# Mutating an antibody Fv against a bacterial cysteine methyltransferase

Target, a bacterial cysteine methyltransferase: MISDLKGLHEKIYETVKQIPFGKVASYGQIANIVGCTPRMVGFALASLKNNKVPWHRVINSKGTISLKEFEAMETQRLFLEREGVEFNKNGKVDFKKFGWNGDS

Starting Fv, with VH and VL each numbered sequentially: VH: EVQLVQSGAEVKKPGESLKISCKGSGYISVPDYDGWVRQMPGKGLEWMGIIWPMYLVPRYSPSFQGQVTISADKSITTAYLQWSSLKASDTAMYYCARTQPIGYRLIVNLWGQGTLVTVSS VL: DIVMTQTPLSSPVTLGQPASISCRSSQSLLYGRRRNLLSWLQQRPGQPPRLLIYEASNRFSGVPDRFSGSGAGTDFTLKISRVEAEDVGVYYCMQDRQIIGTFGGGTKVEIK

The predicted pose of the binder on its target:
């Protein structure tokens, strides 16, 4: 039970680590690669104890930041903007330009 | 406790190459970066550039673009500043700096002790 | 690039008296609704810089409460309520609103 959940989280973290600098992936994209649900991806990223995983590169399928806490959302956006990722007026990222192609 | 330790002082002649280093105990988060700051004798501080060591992506201030190379080796938590051909005007103190997370913020908080580079003919 | 202008260049201060340092940026340092991406650094003689204040008004851990930062947008102030001998040095504002930050020209605080 505990080792199964830890194993799932490690697979999610290793997949997220593969997202390149300046690119983003959706929770659903990560879930599809790992063989789990988008909610499981979100929970694993929320469970991180350190910042060794580029969680800031994971956004929702609409191209927006899912974090509800105002300052946390601004921090994720700032990290992405410093990597060269652009947000439009509606706070959306264009997956055609900035999406990661690592679904294989 | 995280500390940054820079390589020792250098005395060089114009035209020589040089690579100086900045080693810390570890990177805390993926968006953390190392940066290099020049302080010419009796002058203020100026950013030369930064590097995200987890992805080896450097960025340079315009006046230093093409003048120096910033690199890193994350396996030994070390950043580098390198000149292919030193000029007398490169005589300065060089500091490295590193970000640390403070809550959800990423703040330039760690500083090396400095490396004095003297370039004279 | 965002230009950072500090005043005064030099601030001789009687021990125990206040000091005030101004920093003006050529562009707003505001990010989002209320975060101003400006830091204040202290460089004591012969030492590297150290962080005093981050995001305009947040005192870094271990920094004495006689140091305070204020301001928003393009105008920022560092205050030392009562200058002590250990406060001698050069003070810099620094913006990181851009990918590569810039420093102000520095303000030398010295005891007269």
């Amino acid at each position: 039970m505990i080792s199964d959940l830890k194993g799932l989280h490690e697979k999610i973290y290793e997949t997220v680590k593969q997202i390149p600098f300046g690119k983003v992936a959706s929770y659903g994209q990560i879930a599809n690669i790992v063989g789990c649900t988008p909610r499981m991806v979100g929970f694993a990223l929320a469970s991180l104890k350190n910042n060794k995983v580029p969680w800031h590169r994971v956004i929702n399928s609409k191209g927006t930041i899912s974090l509800k806490e105002f300052e946390a959302m601004e921090t994720q956006r700032l990290f992405l903007e410093r990597e060269g990722v652009e947000f439009n007026k509606n706070g959306k990222v264009d997956f055609k330009k900035f999406g990661w192609n690592g679904d294989s | 406790e995280v500390q940054l330790v820079q390589s020792g002082a250098e005395v060089k002649k114009p035209g020589e190459s040089l690579k100086i280093s900045c080693k810390g105990s570890g990177y805390i988060s993926v968006p953390d970066y190392d940066g290099w700051v020049r302080q010419m004798p009796g002058k203020g501080l100026e950013w030369m550039g930064i590097i995200w060591p987890m992805y080896l992506v450097p960025r340079y201030s315009p006046s230093f673009q093409g003048q120096v190379t910033i690199s890193a080796d994350k396996s030994i938590t070390t950043a580098y500043l390198q000149w292919s051909s030193l000029k007398a005007s490169d005589t300065a103190m060089y500091y490295c700096a590193r970000t640390q997370p403070i809550g959800y913020r990423l703040i330039v908080n760690l500083w090396g002790q400095g490396t004095l580079v003297t370039v004279s003919s | 690039d965002i230009v950072m202008t500090q005043t005064p260049l030099s601030s001789p201060v009687t021990l125990g008296q206040p000091a005030s340092i101004s920093c003006r940026s050529s562009q707003s340092l505001l990010y989002g609704r209320r975060r101003n991406l400006l830091s204040w650094l202290q460089q004591r003689p012969g030492q590297p810089p150290r962080l005093l204040i981050y995001e305009a008004s947040n005192r870094f851990s271990g920094v004495p409460d006689r140091f305070s930062g204020s301001g928003a947008g393009t105008d920022f102030t560092l205050k030392i309520s009562r200058v002590e001998a250990e406060d001698v040095g050069v003070y810099y504002c620094m913006q990181d609103r851009q990918i590569i930050g810039t420093f102000g020209g520095g303000t030398k605080v010295e005891i007269k």

Every structure and binding outcome here is predicted by computation, and none is measured.

## 1. CDR-H2

What does VH M54F do to the starting design, the first reference?

Computed binding holds about level. VH M54 has no stable partner, while the phenylalanine ring rests against target K52. The added contact brings no clear benefit, so the reference is unchanged.

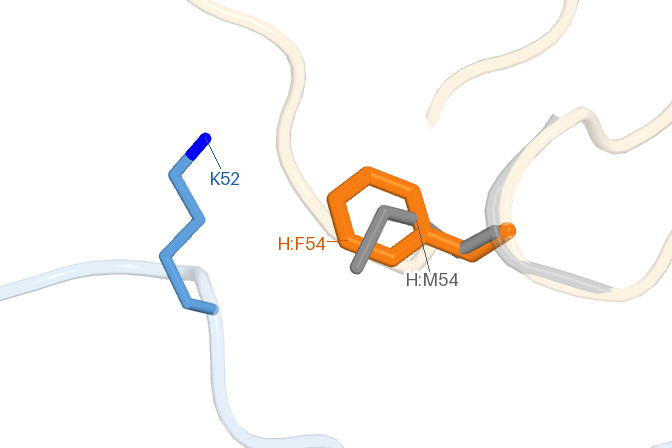
VH M54F beside target K52, with the old side chain gray, the new one orange and target residues blue. Each close-up shows one of several predicted models, with close polar atoms joined by dashes; the description keeps to bonds found in a majority of the models.

## 2. CDR-H1, H3 and L1

How do VH S29T, V30Q and Y104T fare with VL Y31P?

The candidate ranks far worse. In the reference, VH S29 and V30 hold the target loop at N51, VH Y104 lies on target E71 and T75, and VL Y31 hydrogen-bonds to target L78 and E81. Losing two aromatic rings may be costly, but the new pose is uncertain and no mutation is isolated.

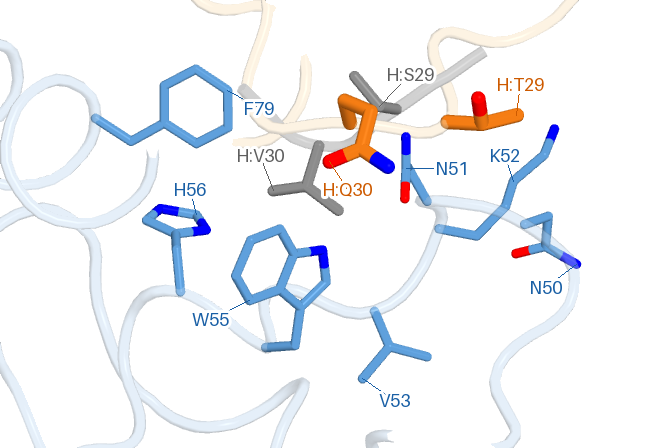
VH V30Q and S29T overlaid on the reference pose, near target N51, K52 and V53.

## 3. CDR-H2

What follows from VH V57F?

Computed binding goes down. Both valine and phenylalanine sit against target F21, so the contacts alone do not explain the drop. The larger ring may fit poorly where VH W52 and Y55 already share that partner.

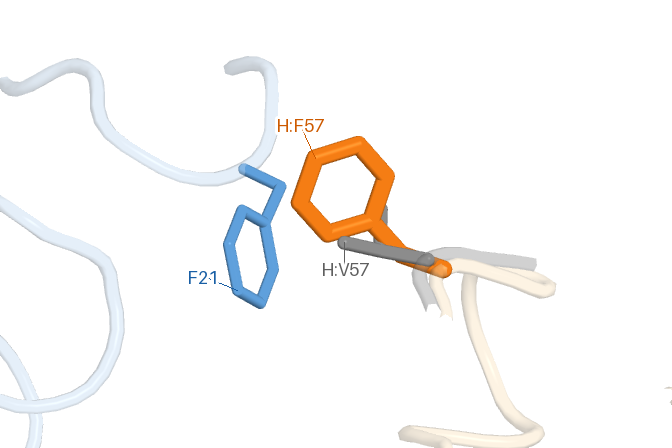
VH V57F beside target F21.

## 4. CDR-L3

Where does VL I99D rank?

It ranks worse. Isoleucine lies against target R82, which aspartate only grazes. An acid might be expected to pair with arginine, but no salt bridge appears, suggesting that nonpolar packing is what this position supplies.

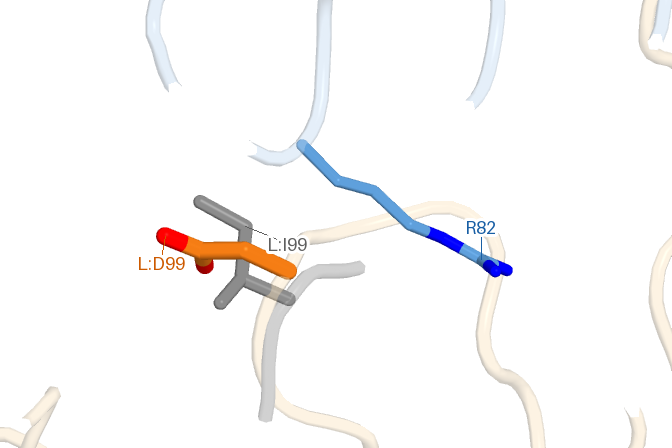
VL I99D beside target R82.

## 5. CDR-H3, L1 and L3

What happens when VH Y104W joins VL R33Q, R35P and D96A?

Computed binding falls sharply, and the Fv cannot be placed reliably. The original residues bond to three target positions: VL R33 to E74, VH Y104 and VL R35 to T75, and VL D96 to R82. Alanine cannot keep the salt bridge to R82, and proline may distort CDR-L1, though the effects cannot be separated.

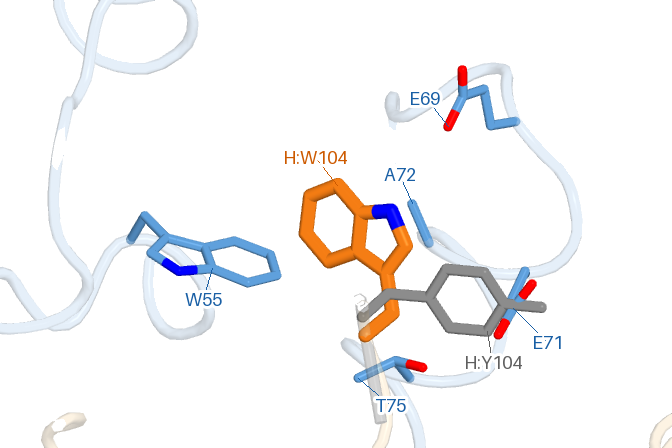
VH Y104W near target E71, A72 and T75.

## 6. CDR-L1

How does VL Y31W compare with the reference?

It ranks far worse, with no dependable pose. Tyrosine lies against target E74, L78 and E81, hydrogen-bonding to E81 and the L78 backbone. Tryptophan is bulkier and lacks the hydroxyl, so this stretch of helix probably needs tyrosine's particular shape and polar tip.

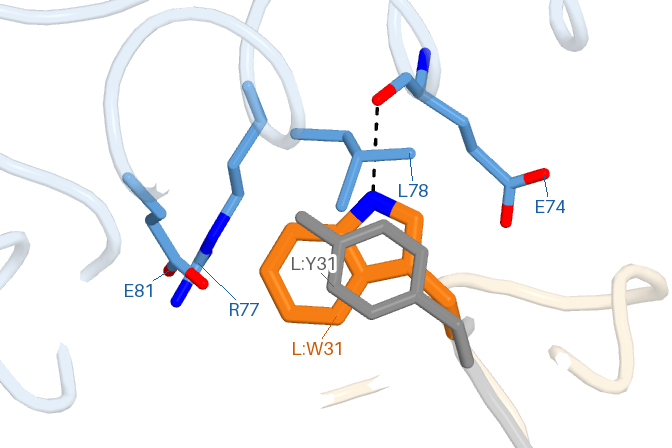
VL Y31W among target E74, R77, L78 and E81.

## 7. CDR-H1, H2 and L1

What comes of VH S29N, V30I and V57L with VL R34K?

The candidate ranks worse, and its placement is uncertain. In the reference, VH S29 and V30 meet target N51, VH V57 meets target F21, and VL R34 has no regular partner. All three VH mutations add bulk, so crowding is a plausible but unconfirmed cause.

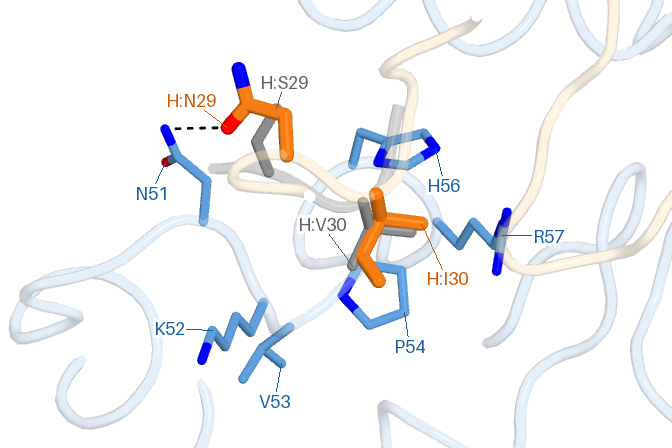
VH V30I and S29N near target N51, K52 and P54.

## 8. CDR-H1, H2, L1 and L3

What is the effect of VH Y27F and Y55K plus VL R34K and I99N?

Computed binding goes down steeply, leaving no trustworthy pose. VH Y55 normally touches target F21 and hydrogen-bonds to target R57, where lysine would bring a like charge. VL I99N also makes the contact with target R82 polar. Either could hurt, while the other two positions have little contact to lose.

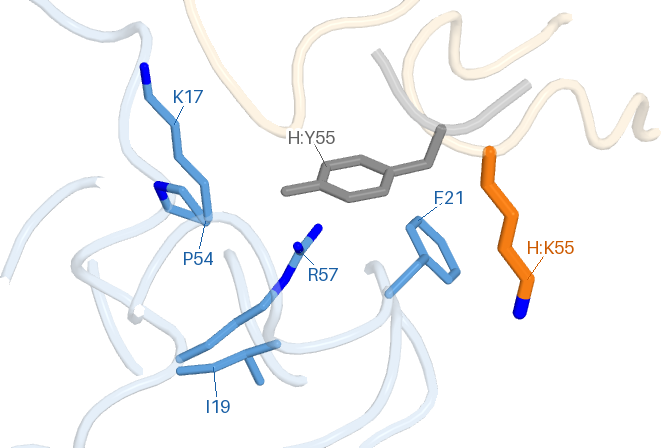
VH Y55K near target F21, P54 and R57.

## 9. CDR-H3

How does VH P101V fare?

It ranks better and becomes the reference. Proline only brushes target N51, whereas valine settles against target F79. VH L106 gains contact with target L78 and R82, and VH V30 with target N51, although VL L37 leaves L78 and VL D96 loses its salt bridge to R82. Replacing the rigid proline may let the loop fit the helix's nonpolar face more closely.

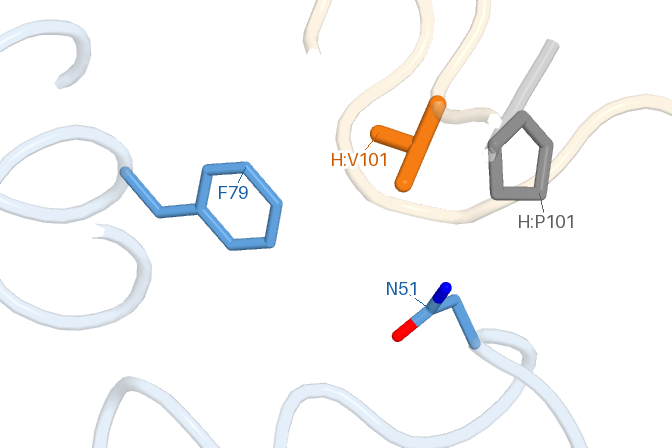
VH P101V with target N51 and F79.

## 10. CDR-H1, H3 and L3

Where do VH P31H, Y104P and R105S with VL D96G leave the design?

They leave it ranking far worse, in a different pose. VH H31 keeps proline's contact with target F79, reaches target P54 and W55, and hydrogen-bonds to target H56. The other three positions disengage, giving up the salt bridge to target E71 and hydrogen bonds to target T75 and R82. Those losses probably outweigh the local gain.

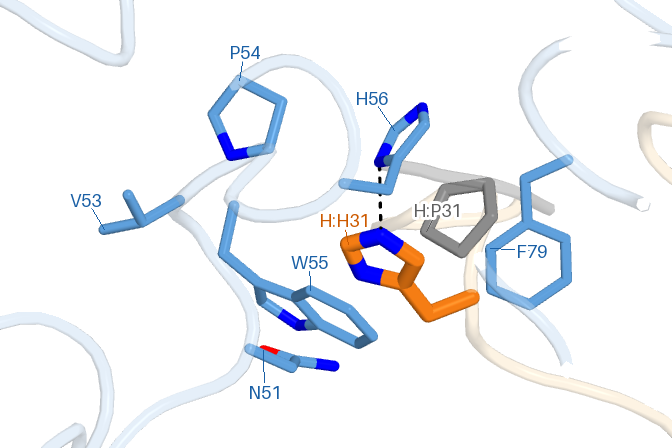
VH P31H near target P54, W55, H56 and F79.

## 11. CDR-H1, H2 and H3

What do VH Y33W, W52Y, L56S and V101G do together?

Computed binding drops a long way. Target R82 loses its hydrogen bond from VH Y33 and its packing with VH W52 and L106, though the new VH Y52 bonds to its backbone. VH G101 has no side chain to offer target F79, and VH position 56 stays uninvolved. Reduced packing is a likely collective cause.

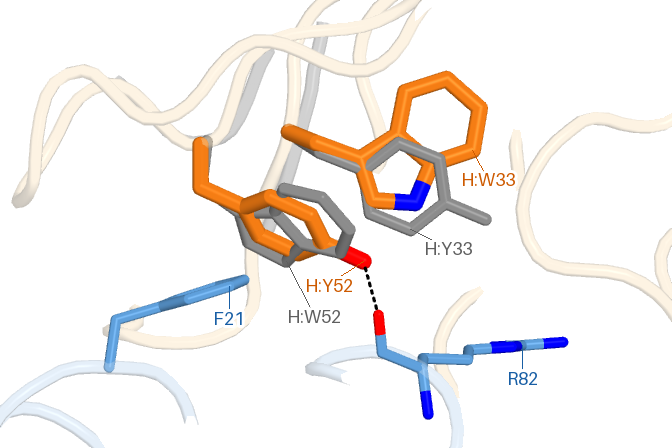
VH W52Y and Y33W with target F21 and R82.

## 12. CDR-H1

What results from VH Y27D?

The rank is about the same, and the mutation is not kept. Aspartate preserves tyrosine's contact with target K52 and adds a salt bridge. However, packing on target N51, F79 and L78 is lost from VH V30, V101 and L106, respectively, while VL L37 regains L78. These shifts may cancel, or the ion pair may be worth little.

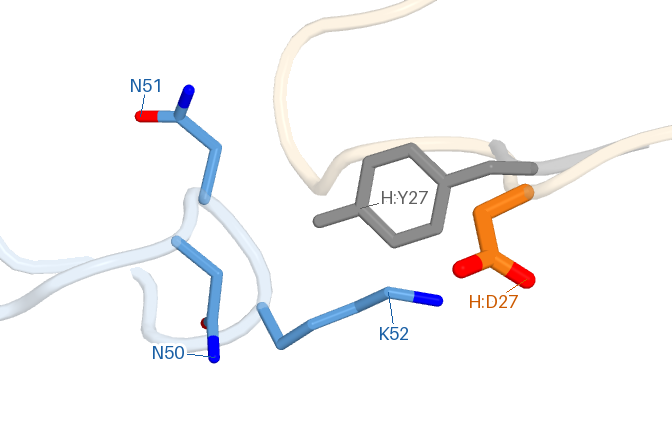
VH Y27D near target N50, N51 and K52.

## 13. CDR-H3

How does computed binding respond to VH Y104R?

It goes up, making this candidate the reference. Arginine retains the contacts with target A72 and T75, including the backbone hydrogen bond, but no longer rests on target E71. VH L106 also leaves target R82. The contacts do not explain the gain; a positive charge may suit the nearby glutamates even without a new salt bridge.

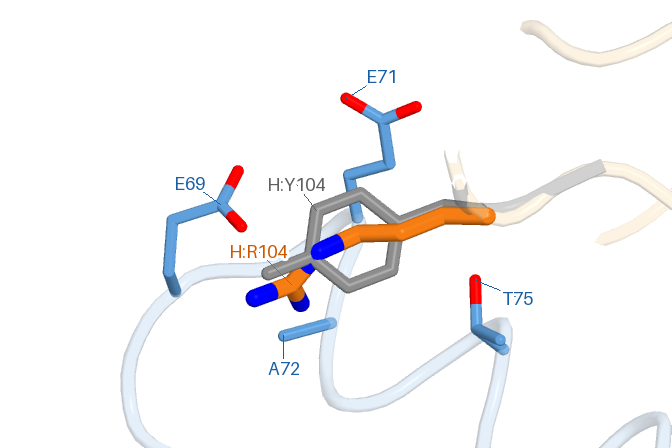
VH Y104R near target E69, E71, A72 and T75.

## 14. CDR-H1

What does VH P31V bring?

Computed binding is essentially unchanged, so proline stays. Valine keeps target F79 and trades target N51 for H56. Elsewhere, VH V101 and L106 lose target F79 and L78, while VL L37 recovers L78 and VL D96 its salt bridge to target R82. The exchange appears roughly even.

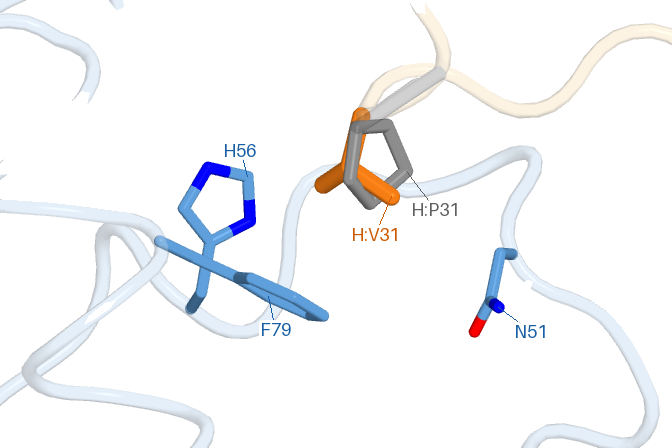
VH P31V with target N51, H56 and F79.

## 15. CDR-H1, H2 and H3

How does the combination of VH Y33T, Y55D, L56S and R104Y rank?

It ranks better, and all four mutations pass into the reference. VH D55 still touches target F21 and replaces tyrosine's hydrogen bond to target R57 with a salt bridge, despite the like charge of target E83 nearby. VH position 33 still only skims target R82, VH position 56 remains free, and the restored VH Y104 keeps arginine's contacts. Target R82 regains VH L106 but loses its hydrogen bond with VL D96. The salt bridge is a plausible source of the gain, but no candidate isolates it.

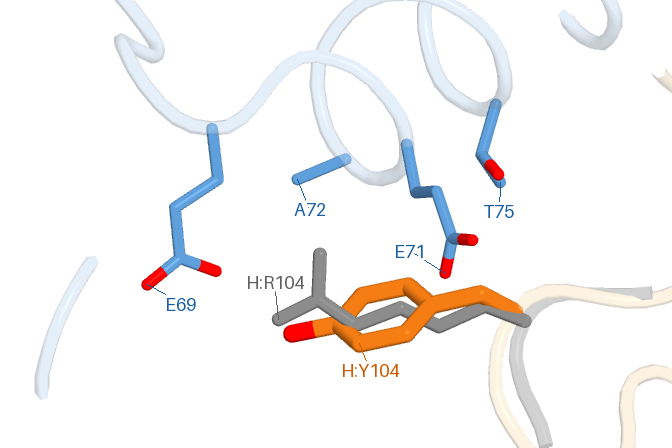
VH R104Y near target E69, E71, A72 and T75.

## 16. CDR-L1

What happens with VL R34L?

The candidate ranks about level and is set aside. Neither arginine nor leucine makes lasting contact with the target, which probably explains why such different side chains are tolerated.

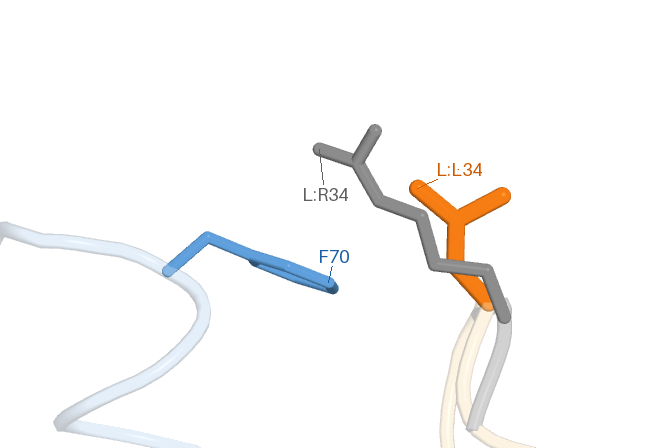
VL R34L with target F70.

## 17. CDR-H1, H2, H3 and L1

What follows from VH Y27V, D55F and Y104D with VL R35Y?

Computed binding goes far down, and no reliable pose emerges. VH F55 cannot form the salt bridge to target R57, and VH D104 would put an acid near target E71. The packing of VH Y27 on target K52 and the bond from VL R35 to target T75 are also at risk, so the cause remains unresolved.

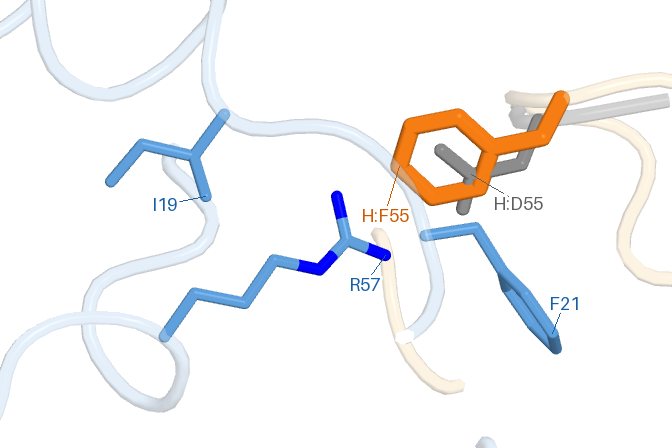
VH D55F overlaid on the reference pose, near target I19, F21 and R57.

## 18. CDR-H2

Where does VH W52M rank?

It ranks far worse. Tryptophan spans target F21 and R82, whereas methionine keeps F21 but exchanges R82 for E83. VH P31 also leaves target N51. Renewed contact between VL L37 and target L78 does not compensate, nor does the separation of VH D55 from target E83. A broad, rigid ring probably covers this surface better than a flexible chain.

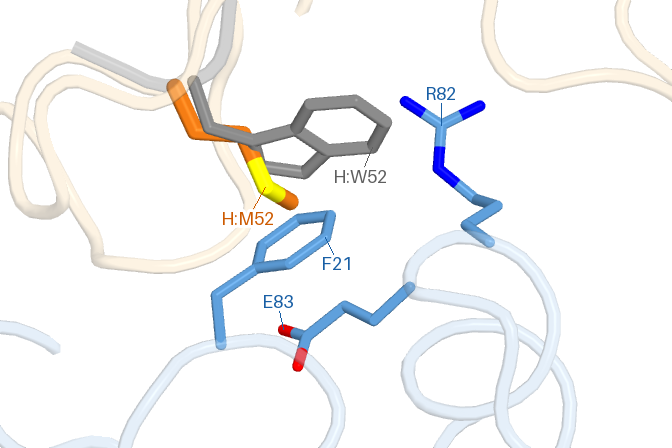
VH W52M with target F21, R82 and E83.

## The resulting design

Candidate 15 is the best overall and ranks far better than the start. It carries VH Y33T, Y55D, L56S and P101V, with VL unchanged.

Its sequence: VH: EVQLVQSGAEVKKPGESLKISCKGSGYISVPDTDGWVRQMPGKGLEWMGIIWPMDSVPRYSPSFQGQVTISADKSITTAYLQWSSLKASDTAMYYCARTQVIGYRLIVNLWGQGTLVTVSS VL: DIVMTQTPLSSPVTLGQPASISCRSSQSLLYGRRRNLLSWLQQRPGQPPRLLIYEASNRFSGVPDRFSGSGAGTDFTLKISRVEAEDVGVYYCMQDRQIIGTFGGGTKVEIK

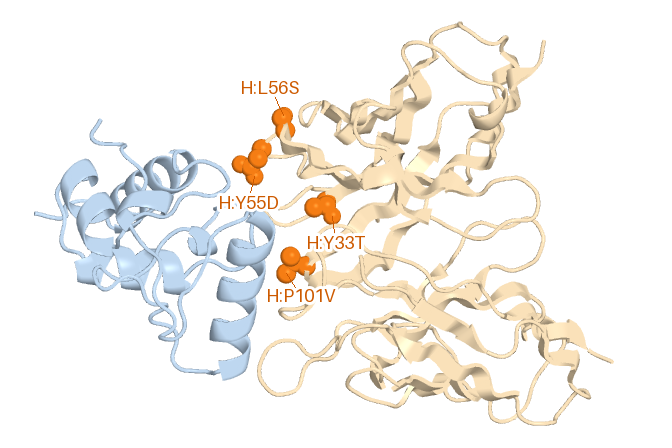
The final complex, with the target pale blue, the binder pale orange and side chains that differ from the start as orange spheres.

## What this target wants from a binder

The predictions favor two specific aromatics: VH W52 across target F21 and R82, and VL Y31 against target E74, L78 and E81. Around them they favor aliphatic side chains, with VH V57 on target F21, VL I99 on target R82, and VH V101 and L106 by target F79.

In the best model, VH D55 pairs with target R57 and VH R105 with target E71, though neither pairing is tested alone. Backbone hydrogen bonds tie VH V30 to target N51, VL R33 to target E74, and VH position 104, where tyrosine or arginine serves, to target T75.

The predictions disfavor methionine at VH 52, tryptophan at VL 31, phenylalanine at VH 57 and aspartate at VL 99, as well as most attempts to change several contact residues at once. An extra contact with target K52 does little for computed binding, so preserving the packing around target F21, L78, F79 and R82 appears to matter more.